Redesigning a nanobody against an Advenella HigA antidote protein

The target was a HigA-family addiction module antidote protein from Advenella.

Target sequence: MMKNHPHPGELLKANIIETSGVYVTEAAARLGVSRTTLSRLLNGRIGVSPDMALRLEKAGLSNARFWMDLQTNYELSKVDLKNLNHVRSLISK

Starting nanobody, numbered sequentially rather than by an antibody scheme: QLQLVESGGGLVQAGGSMRLSCAASRNIINYEMGWHRQAPGKQRELVAKIFLVATNYADSVKGRFTISRDNTKNTVYLQMNSLKVEDTAVYYCAALDLVSLTTYWGQGTQVTVSS

Co-folded model of the target and the binder:
Amino acid sequence: MMKNHPHPGELLKANIIETSGVYVTEAAARLGVSRTTLSRLLNGRIGVSPDMALRLEKAGLSNARFWMDLQTNYELSKVDLKNLNHVRSLISK
Amino acid sequence: QLQLVESGGGLVQAGGSMRLSCAASRNIINYEMGWHRQAPGKQRELVAKIFLVATNYADSVKGRFTISRDNTKNTVYLQMNSLKVEDTAVYYCAALDLVSLTTYWGQGTQVTVSS
């Protein structure tokens, strides 16, 4: 059963704001990305890419695998399983 | 799977201080750690939580309580200052696995604040 997983950007926003009171512009500079890219991530408009996950790890925010796992769970949770009722097995029993 | 053991509770006079500890059986870096409390006849309520460095507090304890963690000991603390009689409760450590959304609970430790 898929749980309702939050977008990874929500967790990241809390930590950027709480950690330093750092504006999005300063956080983006430290991560080496555009302010627009970071803002979209924090607002859930884009996901955490492998490149971003590695940047977050290098910046001291957990490890890249954690962020990729959160992103994967989020994306899977957004699929309505009812839309897949027509899918049939490829494997013989 | 994840075991949590609270310690540090007991009897304290109003205005006093107390420090609770929660030892985890494994690395907690990717968990949202928290303290909840339940007073007799009331529902369990969130007191404080921490993930990485981000913290959040219930309004009733802001400025008096501080949550912190020591990653080298897999331990989370709750420093409680300026205690009031209404802080009397069983305090529970909680760990939310942010990947699975599973919550693990400790057994609780009693805090009693006498006037």

All structures and binding outcomes here were computed predictions, not measurements.

The first step made the binder replacements Asn30→Tyr + Phe51→Asn + Leu98→Lys, and the target was predicted to be held far more weakly than by the starting design. All three original residues had rested against Phe66, on a target helix. Binder Asn30 had also hydrogen-bonded to target Ser62, and binder Phe51 had met target Asn15. The variant had no reliable pose, but stripping cover from Phe66 was a plausible cost. The starting design stayed.

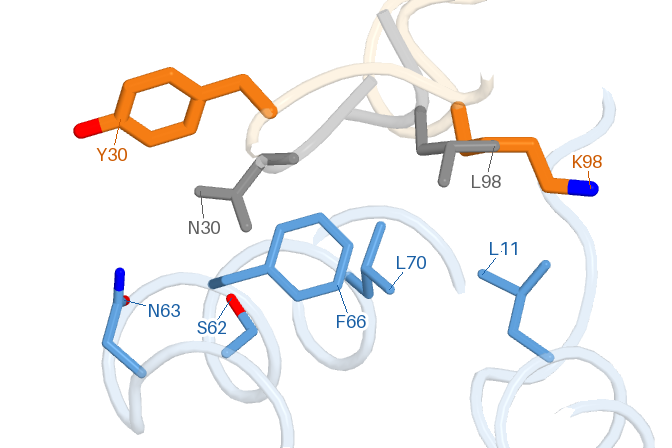
Binder Asn30→Tyr and Leu98→Lys laid onto the earlier pose near target Ser62 and Phe66, with old side chains gray, new ones orange and target residues blue. In every panel, a dashed line is a polar contact in that particular model; the description keeps to bonds found in a majority of the models.

Phe51→Asn + Thr55→Gly + Val99→Phe, compared with the best design so far, was predicted to reduce affinity sharply. Binder Val99 in CDR3 had sat against target Phe66 and Asp69, with a backbone hydrogen bond to Asn73, while binder Thr55 in CDR2 had no lasting contact. No dependable pose emerged. Crowding at 99, the lost ring at 51 or a looser loop could each have contributed.

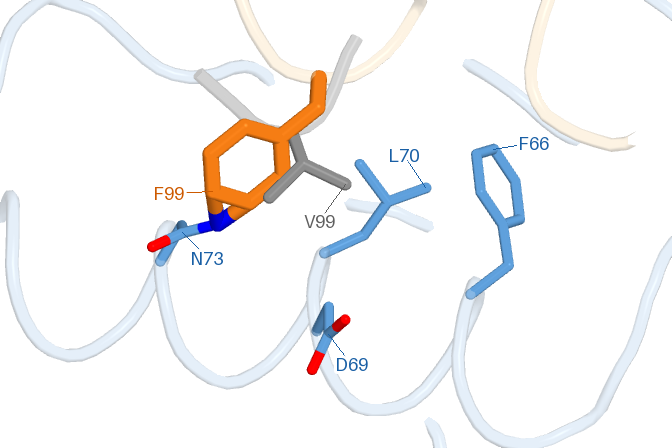
Binder Val99→Phe with target Phe66, Asp69, Leu70 and Asn73.

The model suggested that Leu52→Ser alone hindered recognition of the target. This CDR2 leucine had lain against target Asn15 and Leu61. The serine variant could not be placed with confidence, but so short and polar a side chain probably left that surface uncovered.

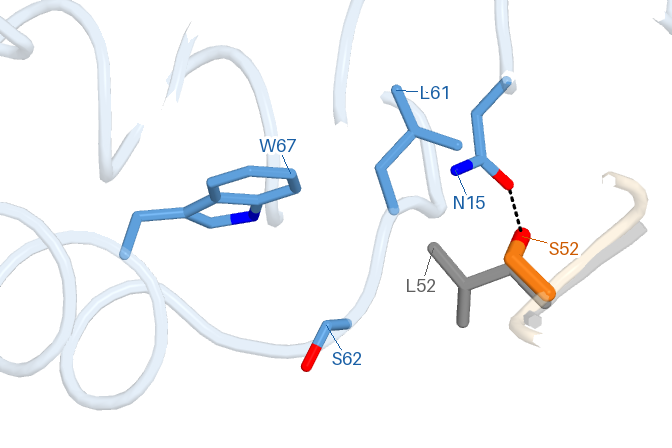
Binder Leu52→Ser with target Asn15, Leu61, Ser62 and Trp67.

Versus the best design so far, the Thr55→Ile variant was predicted to bind about equally well. The threonine had made no steady contact, and isoleucine only grazed target Thr19. Extra nonpolar surface apparently offered little at the rim of the site, and the replacement was not kept.

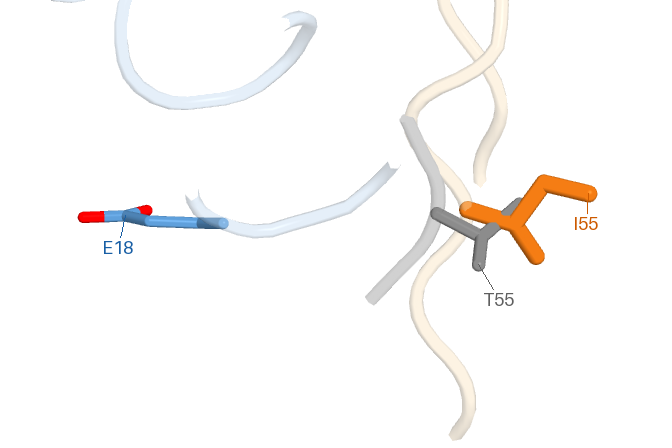
Binder Thr55→Ile with target Glu18.

Introduced into the best design so far, Asn30→Val + Ala54→Arg + Thr55→Gly produced a predicted loss in binding. Binder Ala54 had nestled against target Ala14 and Asn15, with a backbone hydrogen bond to the latter, so arginine may have been too bulky there. Valine at 30 also lacked a polar side chain to offer target Ser62. With the new pose uncertain, neither idea could be checked.

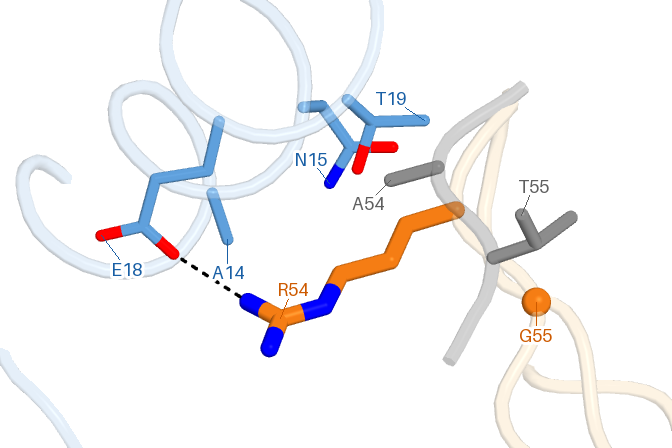
Binder Ala54→Arg and Thr55→Gly with target Ala14, Asn15, Glu18 and Thr19.

With Leu52→Asn + Val99→Ile + Thr102→Val, the target was expected to be held more weakly. Binder Asn52 traded the leucine's packing for a hydrogen bond to target Ser62. That serine lost its bond to binder Asn30 and gained contact with binder Ile29. Binder Ile99 retained the valine's contacts and also reached target Leu70, while position 102 stayed unengaged. The gains seemingly failed to cover the losses at 52 and 30.

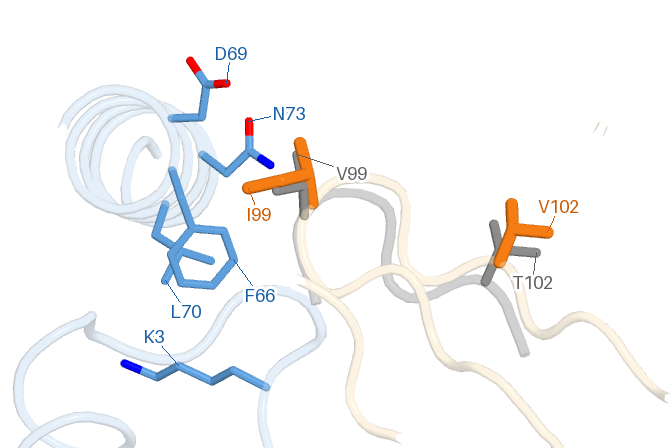
Binder Val99→Ile and Thr102→Val with target Lys3, Phe66, Asp69, Leu70 and Asn73.

Asn30→Arg + Leu98→Asn + Val99→Thr was predicted to reduce affinity relative to the best design so far. Each original residue had touched target Phe66, and each new one was charged or more polar. No trustworthy pose was found, though a less hydrophobic CDR3 would plausibly suit that ring poorly.

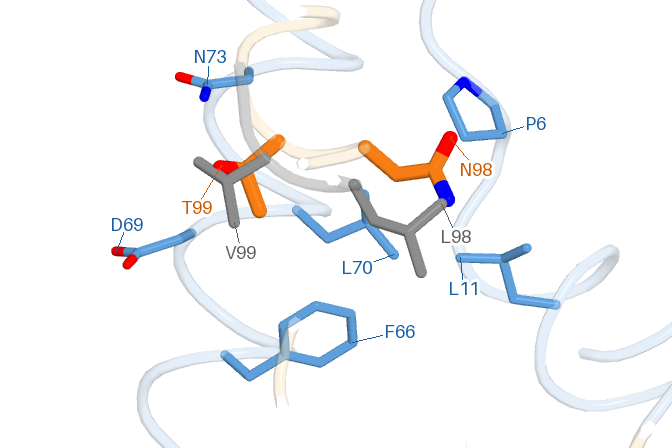
Binder Leu98→Asn and Val99→Thr with target Leu11, Phe66, Asp69 and Asn73.

Modelling suggested that Phe51→Thr by itself hindered recognition. The phenylalanine had spanned target Asn15 and Phe66, whereas threonine made no consistent contact and the nanobody took a different pose. A short side chain at 51 apparently lacked the reach to hold the original arrangement.

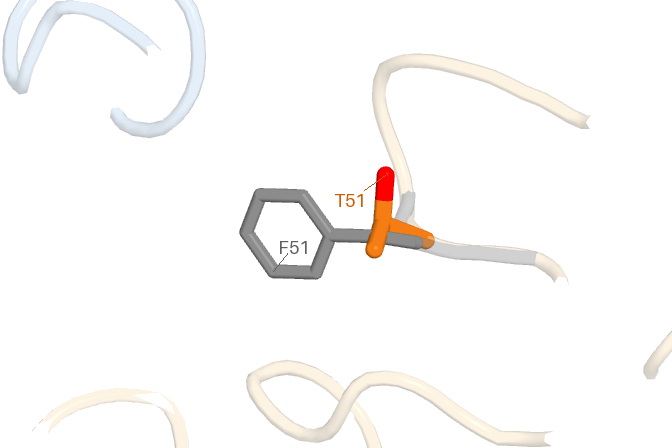
Binder Phe51→Thr, with the old binder laid onto the new pose and no target residue near enough to draw.

Against the best design so far, a variant with only Leu52→Asn was predicted to bind worse. It had no well-defined pose to replace the leucine's contacts with target Asn15 and Leu61. Asparagine is close to leucine in size, so polarity was the likelier problem, and it may also have hurt the earlier combination containing this replacement.

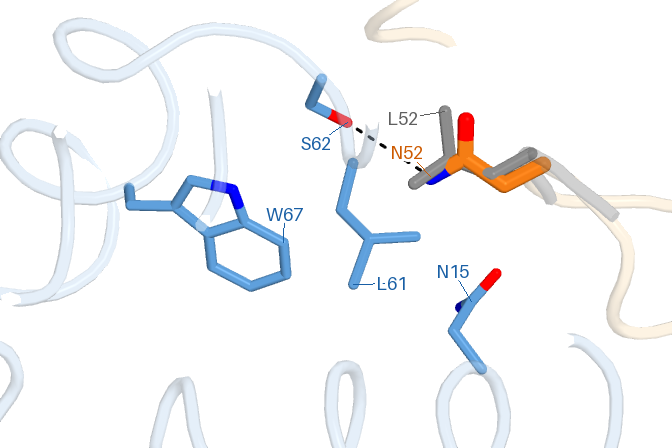
Binder Leu52→Asn beside target Asn15, Leu61, Ser62 and Trp67.

Placed in the best design so far, Leu52→Val produced a computed loss in binding. Valine kept the hydrophobic character, but being shorter it may not have bridged target Asn15 and Leu61 as leucine had. The pose was unresolved, so a need for size at 52 remained an inference.

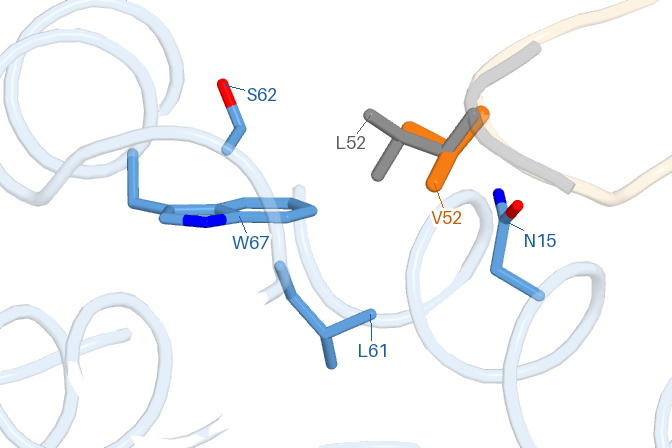
Binder Leu52→Val near target Asn15, Leu61, Ser62 and Trp67.

With Leu52→Gln in place, the predicted hold on the target was weaker. Glutamine only brushed target Asn15, Leu61 and Ser62, in place of the leucine's closer packing. Length evidently did not make up for a polar tip.

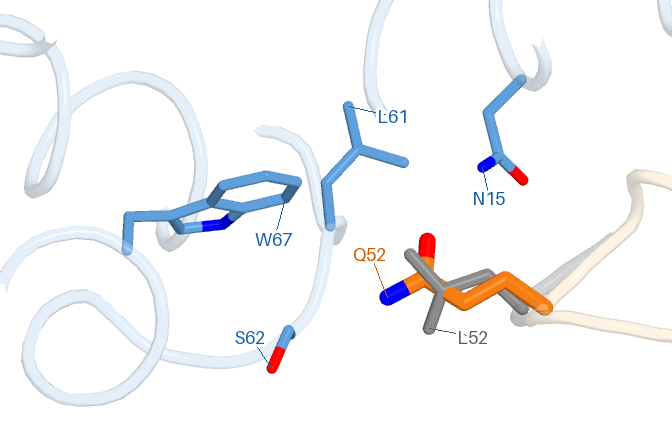
Binder Leu52→Gln alongside target Asn15, Leu61, Ser62 and Trp67.

Asn30→Met + Val53→Thr + Thr102→Glu was predicted to lower affinity compared with the best design so far, still the starting nanobody. Methionine could not be expected to reproduce the hydrogen bond from binder Asn30 to target Ser62. Binder Val53 had shared a backbone hydrogen bond with target Asn15, and binder Thr102 had no regular partner. Without a credible pose, the blame could not be divided.

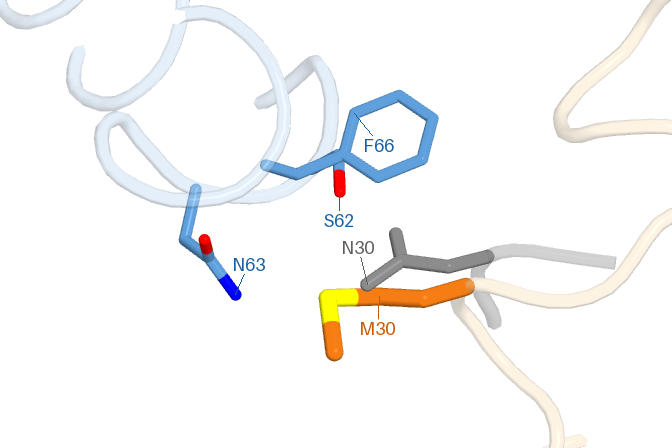
Binder Asn30→Met with target Ser62, Asn63 and Phe66.

The model suggested that Phe51→Arg + Leu52→Phe + Leu98→Met enhanced recognition of the target. Binder Arg51 gave up the old ring's packing on target Asn15 and Phe66, but formed a salt bridge with Glu10, lay along Leu11 and made a backbone hydrogen bond to Asn15. Binder Phe52 kept target Asn15, left Leu61 and gained Leu11, Ser62, Phe66 and Trp67. Binder Met98 stayed on target Phe66 and extended to Leu11.

A reasonable reading was that the ring at 52 filled the largely hydrophobic patch between the target helices, freeing position 51 to reach a charged partner. No replacement was tested alone, so the credit belonged to the set. All three were carried forward in the new best design so far.

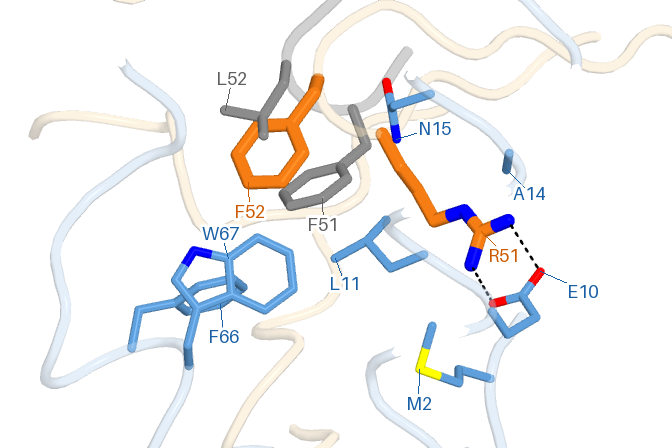
Binder Phe51→Arg and Leu52→Phe with target Glu10, Leu11, Asn15, Phe66 and Trp67.

Versus that design, the Arg51→Tyr variant was predicted to bind far worse. Tyrosine had no positive charge to pair with target Glu10, and no convincing pose was found. Although a ring had served at 51 in the starting design, arginine seemed much better suited once binder Phe52 and Met98 were present.

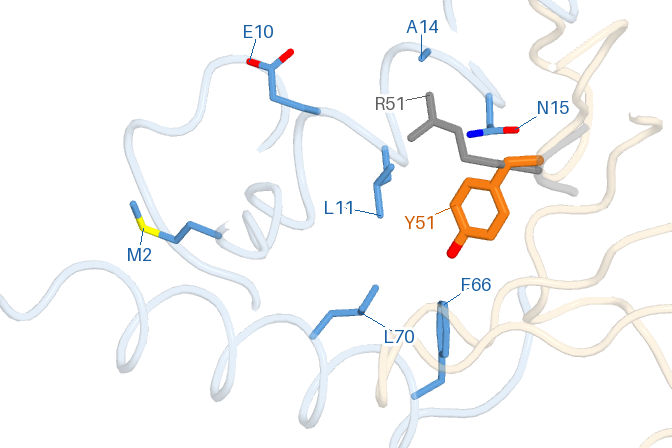
Binder Arg51→Tyr with target Glu10, Leu11, Asn15 and Phe66.

Introduced into the best design so far, Arg51→His + Phe52→Lys + Thr55→Gln produced a large predicted loss in binding. Histidine, shorter and mostly neutral, was unlikely to keep the salt bridge to target Glu10, and lysine would have brought a charge toward target Leu11, Phe66 and Trp67. Binder Thr55 had merely skimmed target Thr19. The variant's placement was too uncertain to confirm either explanation.

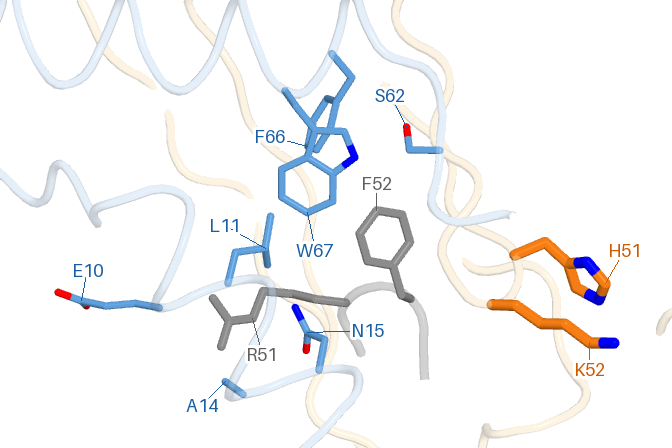
Binder Arg51→His and Phe52→Lys with target Glu10, Leu11, Asn15, Phe66 and Trp67.

With Leu96→Lys in CDR3, the target was predicted to be held more tightly. The leucine had leaned on Met1 and Met2 at the target's N terminus, while lysine made no persistent contact. The contacts did not explain the gain. Lys96 was carried forward into the best design so far.

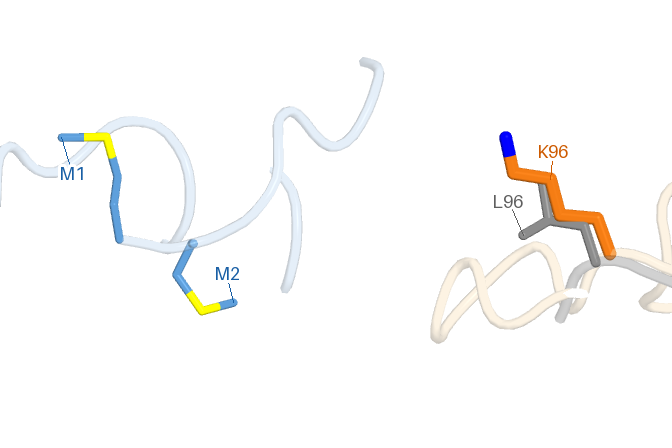
Binder Leu96→Lys with target Met1 and Met2.

Phe52→Gln, compared with this updated design, was predicted to reduce affinity greatly. The ring had contacted target Leu11, Asn15, Ser62, Phe66 and Trp67, and the glutamine variant had no reliable pose. As a lone replacement, it supported the inference that this patch favored a large nonpolar side chain.

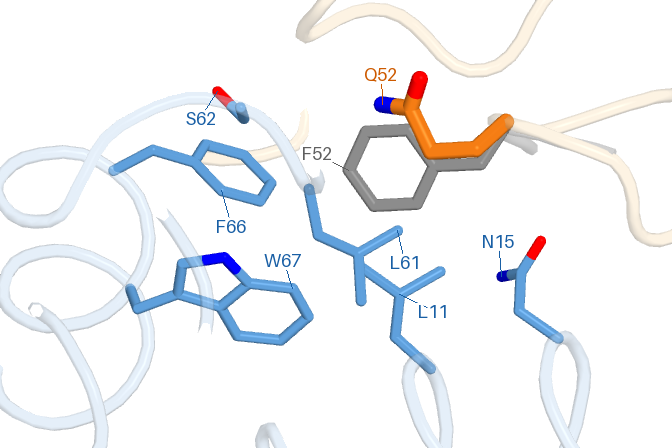
Binder Phe52→Gln laid onto the earlier pose, with target Leu11, Asn15, Ser62, Phe66 and Trp67.

Modelling suggested that Phe52→Tyr + Val99→Tyr + Ser100→Tyr severely hindered recognition, and the set was not kept. Tyrosine at 52 may have pushed a hydroxyl into the patch around target Phe66 and Trp67, and at 99 it may have crowded target Phe66 and Asp69. Binder Ser100 had only lightly touched target Lys3 and His5. No clear pose emerged to separate these effects.

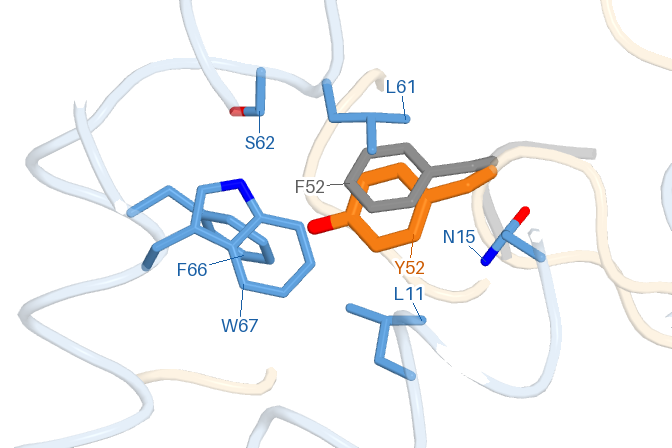
Binder Phe52→Tyr laid onto the earlier pose, with target Leu11, Asn15, Ser62, Phe66 and Trp67.

The best design overall carried Phe51→Arg + Leu52→Phe + Leu96→Lys + Leu98→Met. It was predicted to bind far better than the starting nanobody, with moderate confidence in the modelled interface.

Final sequence: QLQLVESGGGLVQAGGSMRLSCAASRNIINYEMGWHRQAPGKQRELVAKIRFVATNYADSVKGRFTISRDNTKNTVYLQMNSLKVEDTAVYYCAAKDMVSLTTYWGQGTQVTVSS

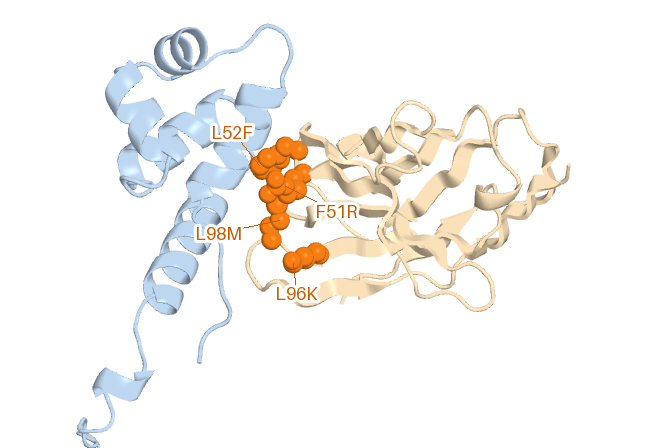
The whole final complex, with the target pale blue, the binder pale orange and side chains that differ from the start as orange spheres.

The predictions favored a binder that covered target Leu11, Asn15, Phe66 and Trp67 with CDR2 and CDR3. Binder position 52 did best with a large nonpolar side chain, and the preferred combination was phenylalanine there, arginine at 51 to pair with target Glu10, and methionine at 98 to span target Leu11 and Phe66. Lysine was favored over leucine at 96, for no reason visible in the contacts.

Around that core, the favored design kept binder Val53 and the small Ala54, with their backbone hydrogen bonds to target Asn15. It also kept binder Asn30 bonded to target Ser62, and the compact, hydrophobic binder Val99 against target Phe66 and Asp69. These positions changed only in combinations, so their needs were less certain, and binder Leu101, against target Lys3 and His5, was never varied.

The predictions argued against small or polar residues at 52, against threonine at 51, and against trading Arg51 for tyrosine beside Phe52. More tentatively, they disfavored polar or charged residues at 98 and aromatic rings at 99. Added hydrophobicity at the rim, at position 55, brought no predicted benefit.